# Nanobody changes against a HicB-like antitoxin

The target was a bacterial protein containing a HicB-like antitoxin domain.

Target sequence: MVVDIVIKKAIDGFSAEIPSIKGCESWAHDEETALEKILELASFYLKLPKDKFKLDKARKEEDTIIYKLIFHKS

Starting nanobody, numbered sequentially along the chain: EVQLVESGGGLVQPGGSLTLSCAASGFTSSIQIMAWYRQAPGKKRELVAGIARNGVTRYMDSVKGRFTISRDNAKNSVYLQMNSLRAEDTAVYYCAATAFTPGITDYWGQGTLVTVSS

Co-folded model of the target and the binder:
Amino acid sequence: MVVDIVIKKAIDGFSAEIPSIKGCESWAHDEETALEKILELASFYLKLPKDKFKLDKARKEEDTIIYKLIFHKS
Amino acid sequence: EVQLVESGGGLVQPGGSLTLSCAASGFTSSIQIMAWYRQAPGKKRELVAGIARNGVTRYMDSVKGRFTISRDNAKNSVYLQMNSLRAEDTAVYYCAATAFTPGITDYWGQGTLVTVSS
């Protein structure tokens, strides 16, 4: 299964979300922290430990960074 | 910083009920997930139940249908209603919070003992 993580740069930091999971969003002052926060939320919402995730950085455009979050649900 | 204080533990007979409470104080607006863990003697600490800020819950399989986690955001508190208690539920129960400032930080309470025994 694959979901998108969308990270957007703003003037005061970075927002992160998984659009396919309602309410799964975070914010941080830097990209790495925003990514780690959204992965922690994804682990909770998907009921999977983070070591079951694979992360692929798909694209970086202007103010938007998209990661593919890859996981297998039994 | 976030501080967590548990209460409600005690001795109960099999089939009985208890309500655990956890009150959070400090920078509580940063808390995204609150959870109960437990640790029995000689065993690893395990997740019992968790609740996200938006109300989504997670339970370990052995407690589903018996335990209910709830959250009172106005009081910054989380509750664990434990029904149909069994001897294997005997453990120290810890409140935990995952907060997202300035990074990802897990906070832990001191623990409250639940003993299920005749």

All structures and binding effects described here came from computation, not from measurement.

## CDR2 and the middle of CDR3

The first mutant, A52G+F100V, was predicted to be deleterious. It removed a methyl group from the binder's CDR2 and replaced an aromatic ring in CDR3 with a small branched side chain. Neither it nor the starting nanobody could be placed reliably on the target, so no contacts explained the decline. The starting nanobody remained the parent sequence.

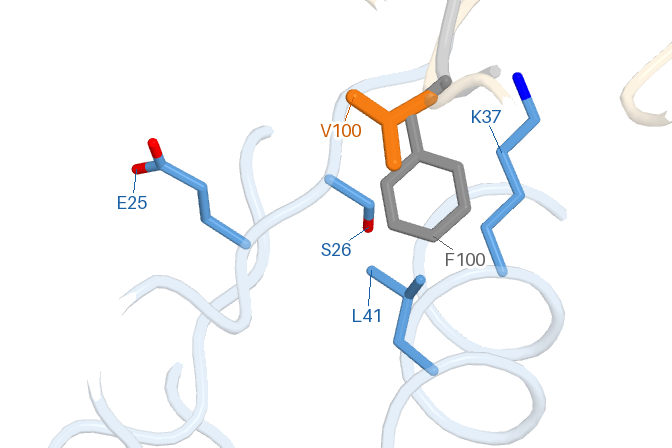
F100V near target E25, S26, K37 and L41, with the parent laid onto the mutant's pose, the old side chain in gray, the new one in orange and target residues in blue. In every panel, a dashed line is a polar contact in that particular model; only those that persist from model to model count as bonds in the text.

G50L also came out behind in the prediction. Leucine added hydrophobic bulk at the start of CDR2, where glycine had no side chain. With the binding mode uncertain before and after, the cause was unclear, and G50 stayed.

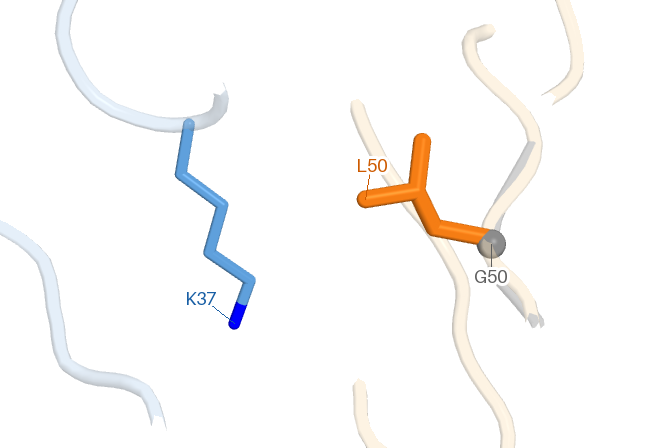
G50L near target K37, with the parent laid onto the mutant's pose.

With R58I+F100Q, predicted affinity decreased. CDR2 traded a positive charge for a hydrophobic side chain, while CDR3 traded its ring for a polar amide. There was again no trustworthy complex to interpret, and neither change was kept.

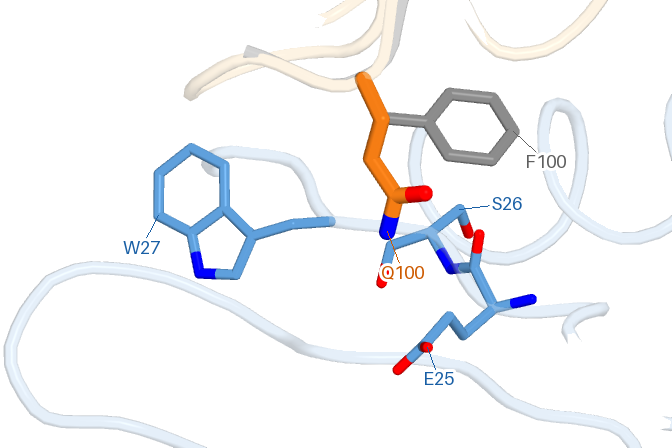
F100Q near target E25, S26 and W27, with the parent laid onto the mutant's pose.

V56S+G103Y was expected to enhance affinity greatly. The nanobody now had a well-defined position, in which S56 of CDR2 rested against target Y45 and Y103 of CDR3 only grazed target T33 and K37. A small hydroxyl-bearing residue might suit the partly polar tyrosine of the target better than valine, but this mutant could not separate the two changes. Both entered the parent sequence.

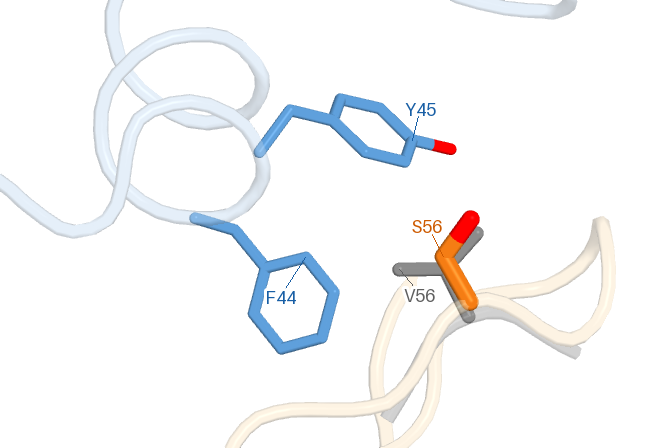
V56S beside target F44 and Y45.

The modelled interaction got weaker with I51F. Both side chains at this CDR2 position only brushed target F44, but contacts shifted elsewhere. Binder N54 lost its hydrogen bond and packing with target Y45, and binder T98 lost its packing on target E40. Binder Q32 gained a hydrogen bond to the backbone of target E25, and binder F100 gained packing on target E25 and W27. The larger ring may have nudged the nanobody away from its helix contacts. I51 was retained.

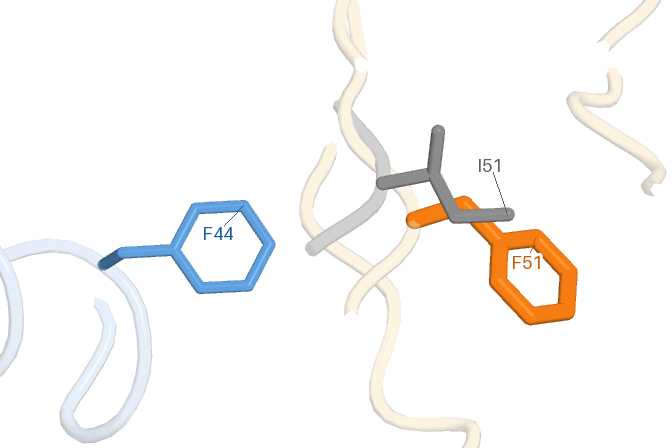
I51F beside target F44.

## The tip of CDR3

P102R was predicted to be beneficial and joined the parent sequence. Proline had made only glancing contact with target T33 and K37, and arginine did the same while also grazing target H29. These contacts did little to explain the gain. A freer backbone, or a positive charge in a loop facing acidic target residues, might have contributed.

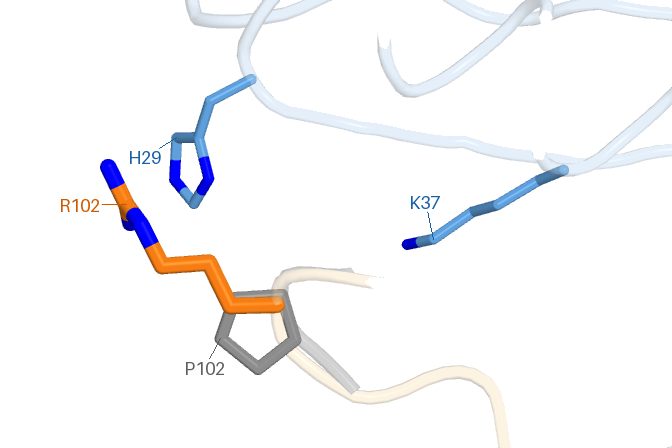
P102R near target H29 and K37.

T101Q+I104E came out far behind in the prediction and was discarded. In the parent sequence, the backbone of T101 hydrogen-bonded to target K37, and I104 lay against target E36, K37 and E40. The mutant had no dependable binding mode. Putting a carboxylate beside two target glutamates was a plausible cause, although glutamine at 101 could also have disturbed the loop.

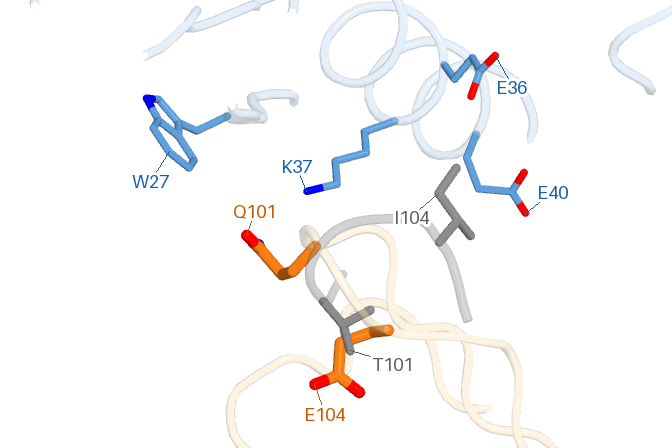
T101Q+I104E laid onto the parent's pose, with target W27, E36, K37 and E40.

Predicted affinity decreased sharply with F100D. The phenylalanine had packed against K37, E40 and L41 on the target helix, and with aspartate the nanobody could no longer be placed reliably. Lysine and glutamate have nonpolar stems that, together with leucine, can seat a ring. Aspartate probably left that surface uncovered while bringing a like charge toward target E40. F100 stayed.

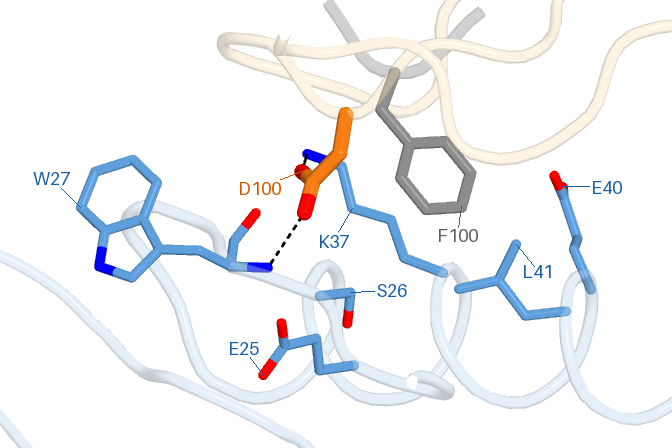
F100D with target E25, S26, W27, K37, E40 and L41.

The reversion Y103G was predicted to be neutral. Glycine, like tyrosine, made only marginal contact with target T33 and K37, so the ring appeared dispensable. This suggested that V56S had supplied the earlier large gain, with the caveat that R102 had since been added. The parent sequence kept Y103.

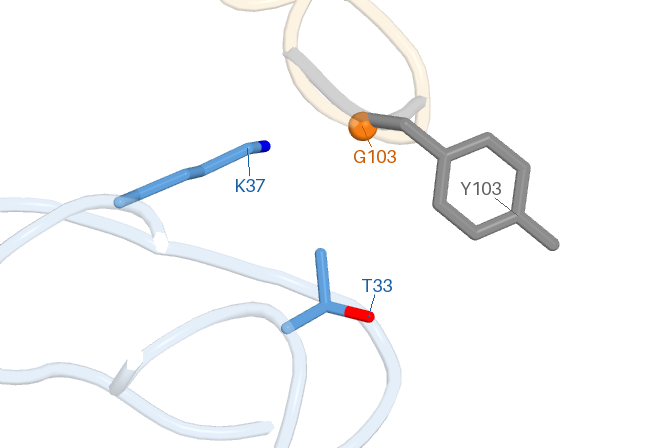
Y103G near target T33 and K37.

## CDR2 position 54 and the length of CDR3

N54Y left predicted affinity about where it was. In CDR2, asparagine had hydrogen-bonded to the backbone of target K22 and to target Y45, against which it also packed. Tyrosine gave up these contacts and lay on target loop residue G23 instead. Either the new packing made up for them, or the hydrogen bonds offered little advantage over bonds to water. The change was not carried forward.

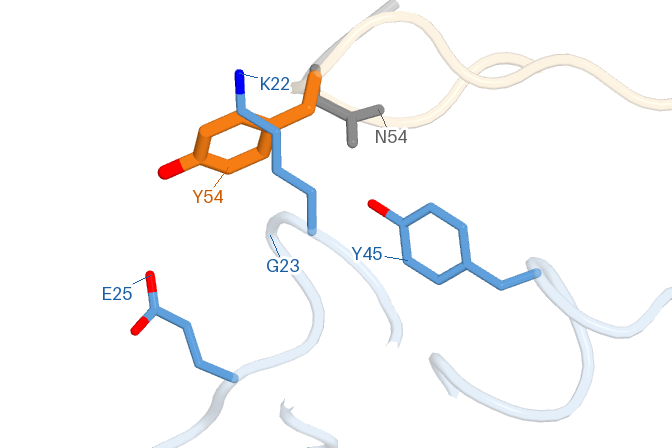
N54Y with target K22, G23, E25 and Y45.

F100Y+Y103F was expected to reduce affinity severely. In effect it moved a hydroxyl from binder position 103, which skimmed target T33 and K37, to position 100, which sat on target K37, E40 and L41. No credible complex remained. Because position 103 had tolerated even glycine, suspicion fell on F100Y, whose hydroxyl may have lacked room or a polar partner. That change was not tested alone, and both were dropped.

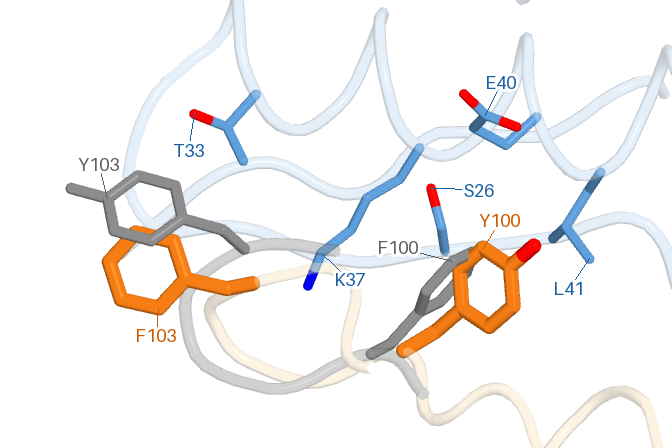
F100Y+Y103F with target S26, T33, K37, E40 and L41.

The modelled interaction got much weaker with I104A. Isoleucine had spanned target E36, K37 and E40, and trimming it to a methyl group left the binding mode unresolved. No charge was introduced this time, so the loss suggested a need for hydrophobic bulk against the stems of those target side chains. I104 was retained.

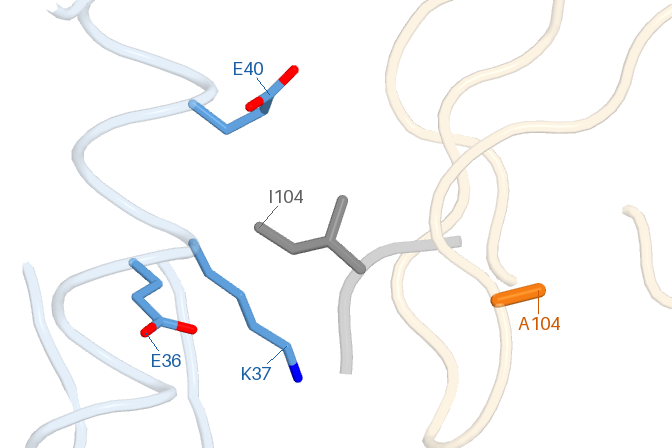
I104A laid onto the parent's pose, with target E36, K37 and E40.

T98L+R102W was predicted to be strongly deleterious. Tryptophan packed against target H29, which arginine had only grazed. However, leucine made only faint contact with target E40, where threonine had packed, and binder F100 lost its packing on that glutamate too. A new contact at the edge apparently could not offset a poorer fit on the helix. Neither change could be blamed individually, and neither was kept.

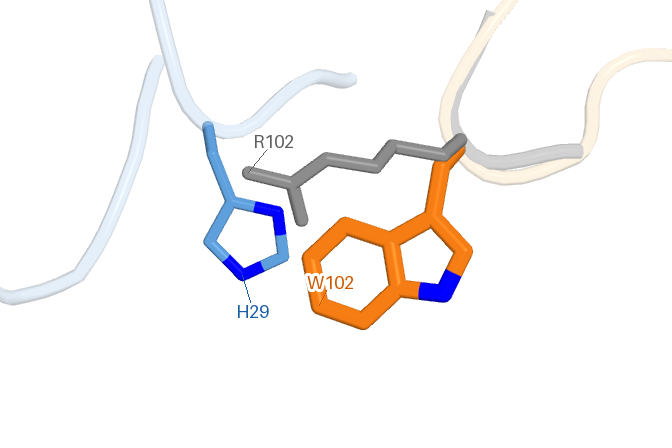
R102W beside target H29.

Predicted affinity increased with D106K, which was taken into the parent sequence. The aspartate, near the end of CDR3, had held a negative charge close to target E40. Lysine formed no persistent contact with the target, so the benefit probably came from relieving repulsion, without any need for a new salt bridge.

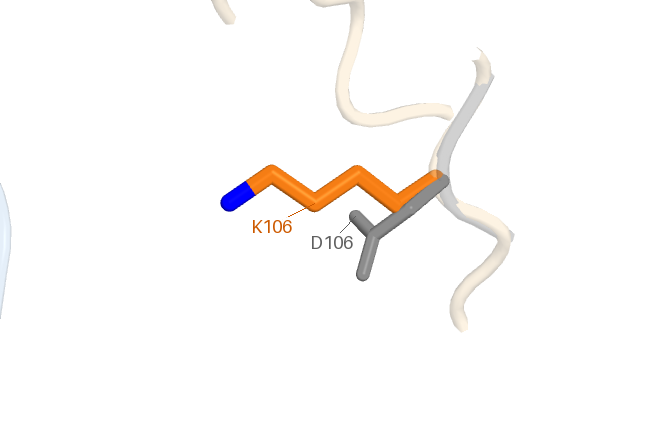
D106K, with no target residue near enough to be drawn.

## The two loops along the target helix

G50Y+I104N fell far behind the parent sequence in the prediction and was set aside. Binder G50 had been just within reach of target F44, and binder I104 had covered target E36, K37 and E40. The mutant had no reliable placement. A polar amide at 104 likely sacrificed the same packing as alanine had, but a tyrosine at 50 might also have crowded the interface.

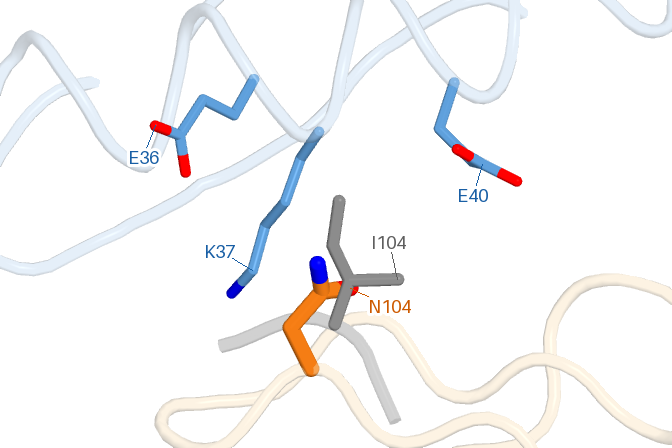
I104N laid onto the parent's pose, with target E36, K37 and E40.

S56T came out about level in the prediction. Threonine leaned on target Y45 just as serine did, so there seemed to be room for an extra methyl group. Since threonine resembles the original valine in shape, the hydroxyl may have mattered more here than small size. The parent sequence kept S56.

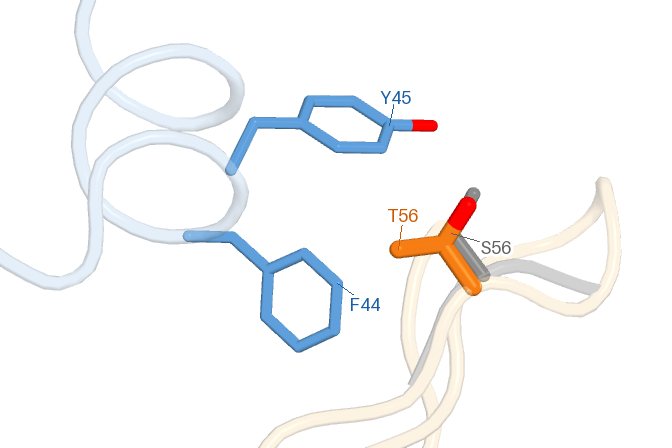
S56T beside target F44 and Y45.

With Y103T, the modelled interaction was essentially unchanged. Threonine made the same passing contact with target T33 and K37 as tyrosine. An aromatic residue, a small polar one and glycine had now performed alike, as might be expected at the rim of an interface. Y103 stayed.

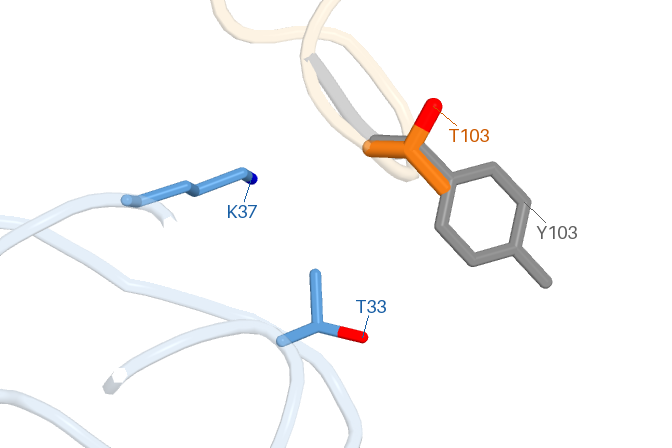
Y103T near target T33 and K37.

A52L+R102F was expected to reduce affinity greatly. Alanine had fitted against target F44 and Y45, and leucine additionally reached target L41. Phenylalanine packed on target H29 in place of arginine's light contacts. Elsewhere, the backbone of binder T57 gained a hydrogen bond to target K47, and binder R58 met target P49. Against these gains, binder N54 lost its hydrogen bond to the backbone of target K22, and binder S56 and T98 lost their packing on target Y45 and E40, respectively. Leucine may have wedged CDR2 into a poorer position, though the loss of R102 could also have mattered. Both changes were dropped.

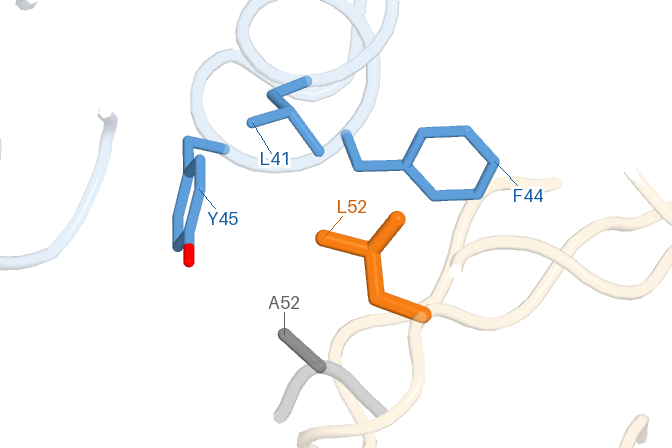
A52L with target L41, F44 and Y45.

F100P was predicted to be highly deleterious and was not kept. The ring that had covered target K37, E40 and L41 was gone, and the nanobody's placement became uncertain. Proline is nonpolar but short, and it restricts the backbone, so it probably failed to fill the site and may also have bent CDR3.

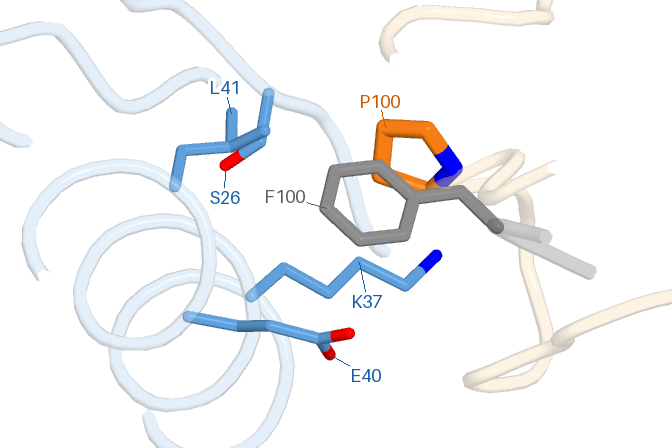
F100P with target S26, K37, E40 and L41.

## The interface as a whole

The best design carried V56S+P102R+G103Y+D106K. It came out far ahead of the starting nanobody in the prediction, with a confidently modelled interface.

Final sequence: EVQLVESGGGLVQPGGSLTLSCAASGFTSSIQIMAWYRQAPGKKRELVAGIARNGSTRYMDSVKGRFTISRDNAKNSVYLQMNSLRAEDTAVYYCAATAFTRYITKYWGQGTLVTVSS

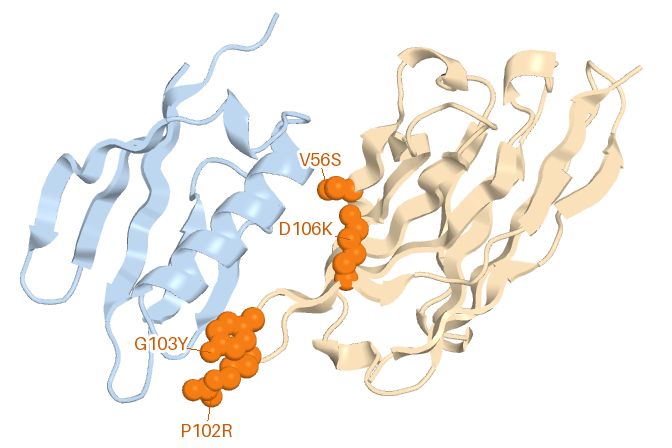
The whole final complex, with the target in pale blue, the binder in pale orange and the side chains that differ from the start as orange spheres.

The predictions favored a binder that covered the target's helical surface from E36 to Y45. At the charged end, CDR3 supplied hydrophobic packing: F100 on target K37, E40 and L41, and I104 on target E36, K37 and E40. A plain aromatic ring at 100 and a bulky aliphatic side chain at 104 were preferred, and every mutant that replaced either fell behind. Beside them, binder T98 packed against target E40, and the backbone of binder T101 hydrogen-bonded to target K37.

At the aromatic end, the favored design presented small CDR2 side chains: A52 against target F44 and Y45, and serine or threonine at 56 against target Y45. Binder I33, in CDR1, packed on target L41 and F44, while binder R58 lay against target F44 and K47 and hydrogen-bonded to the backbone of target S43. Neither was tested alone. Binder N54 added hydrogen bonds to target K22 and Y45, although tyrosine served about as well.

Around the rim, the predictions preferred arginine to proline at binder position 102 and lysine to aspartate at 106, and they were largely indifferent to position 103. They disfavored acidic side chains near target E40, smaller or more polar residues at binder positions 100 and 104, and extra bulk at 50 or 51. Larger residues at 52 and 98 and aromatics at 102 also fell behind, but were tried only in pairs of changes.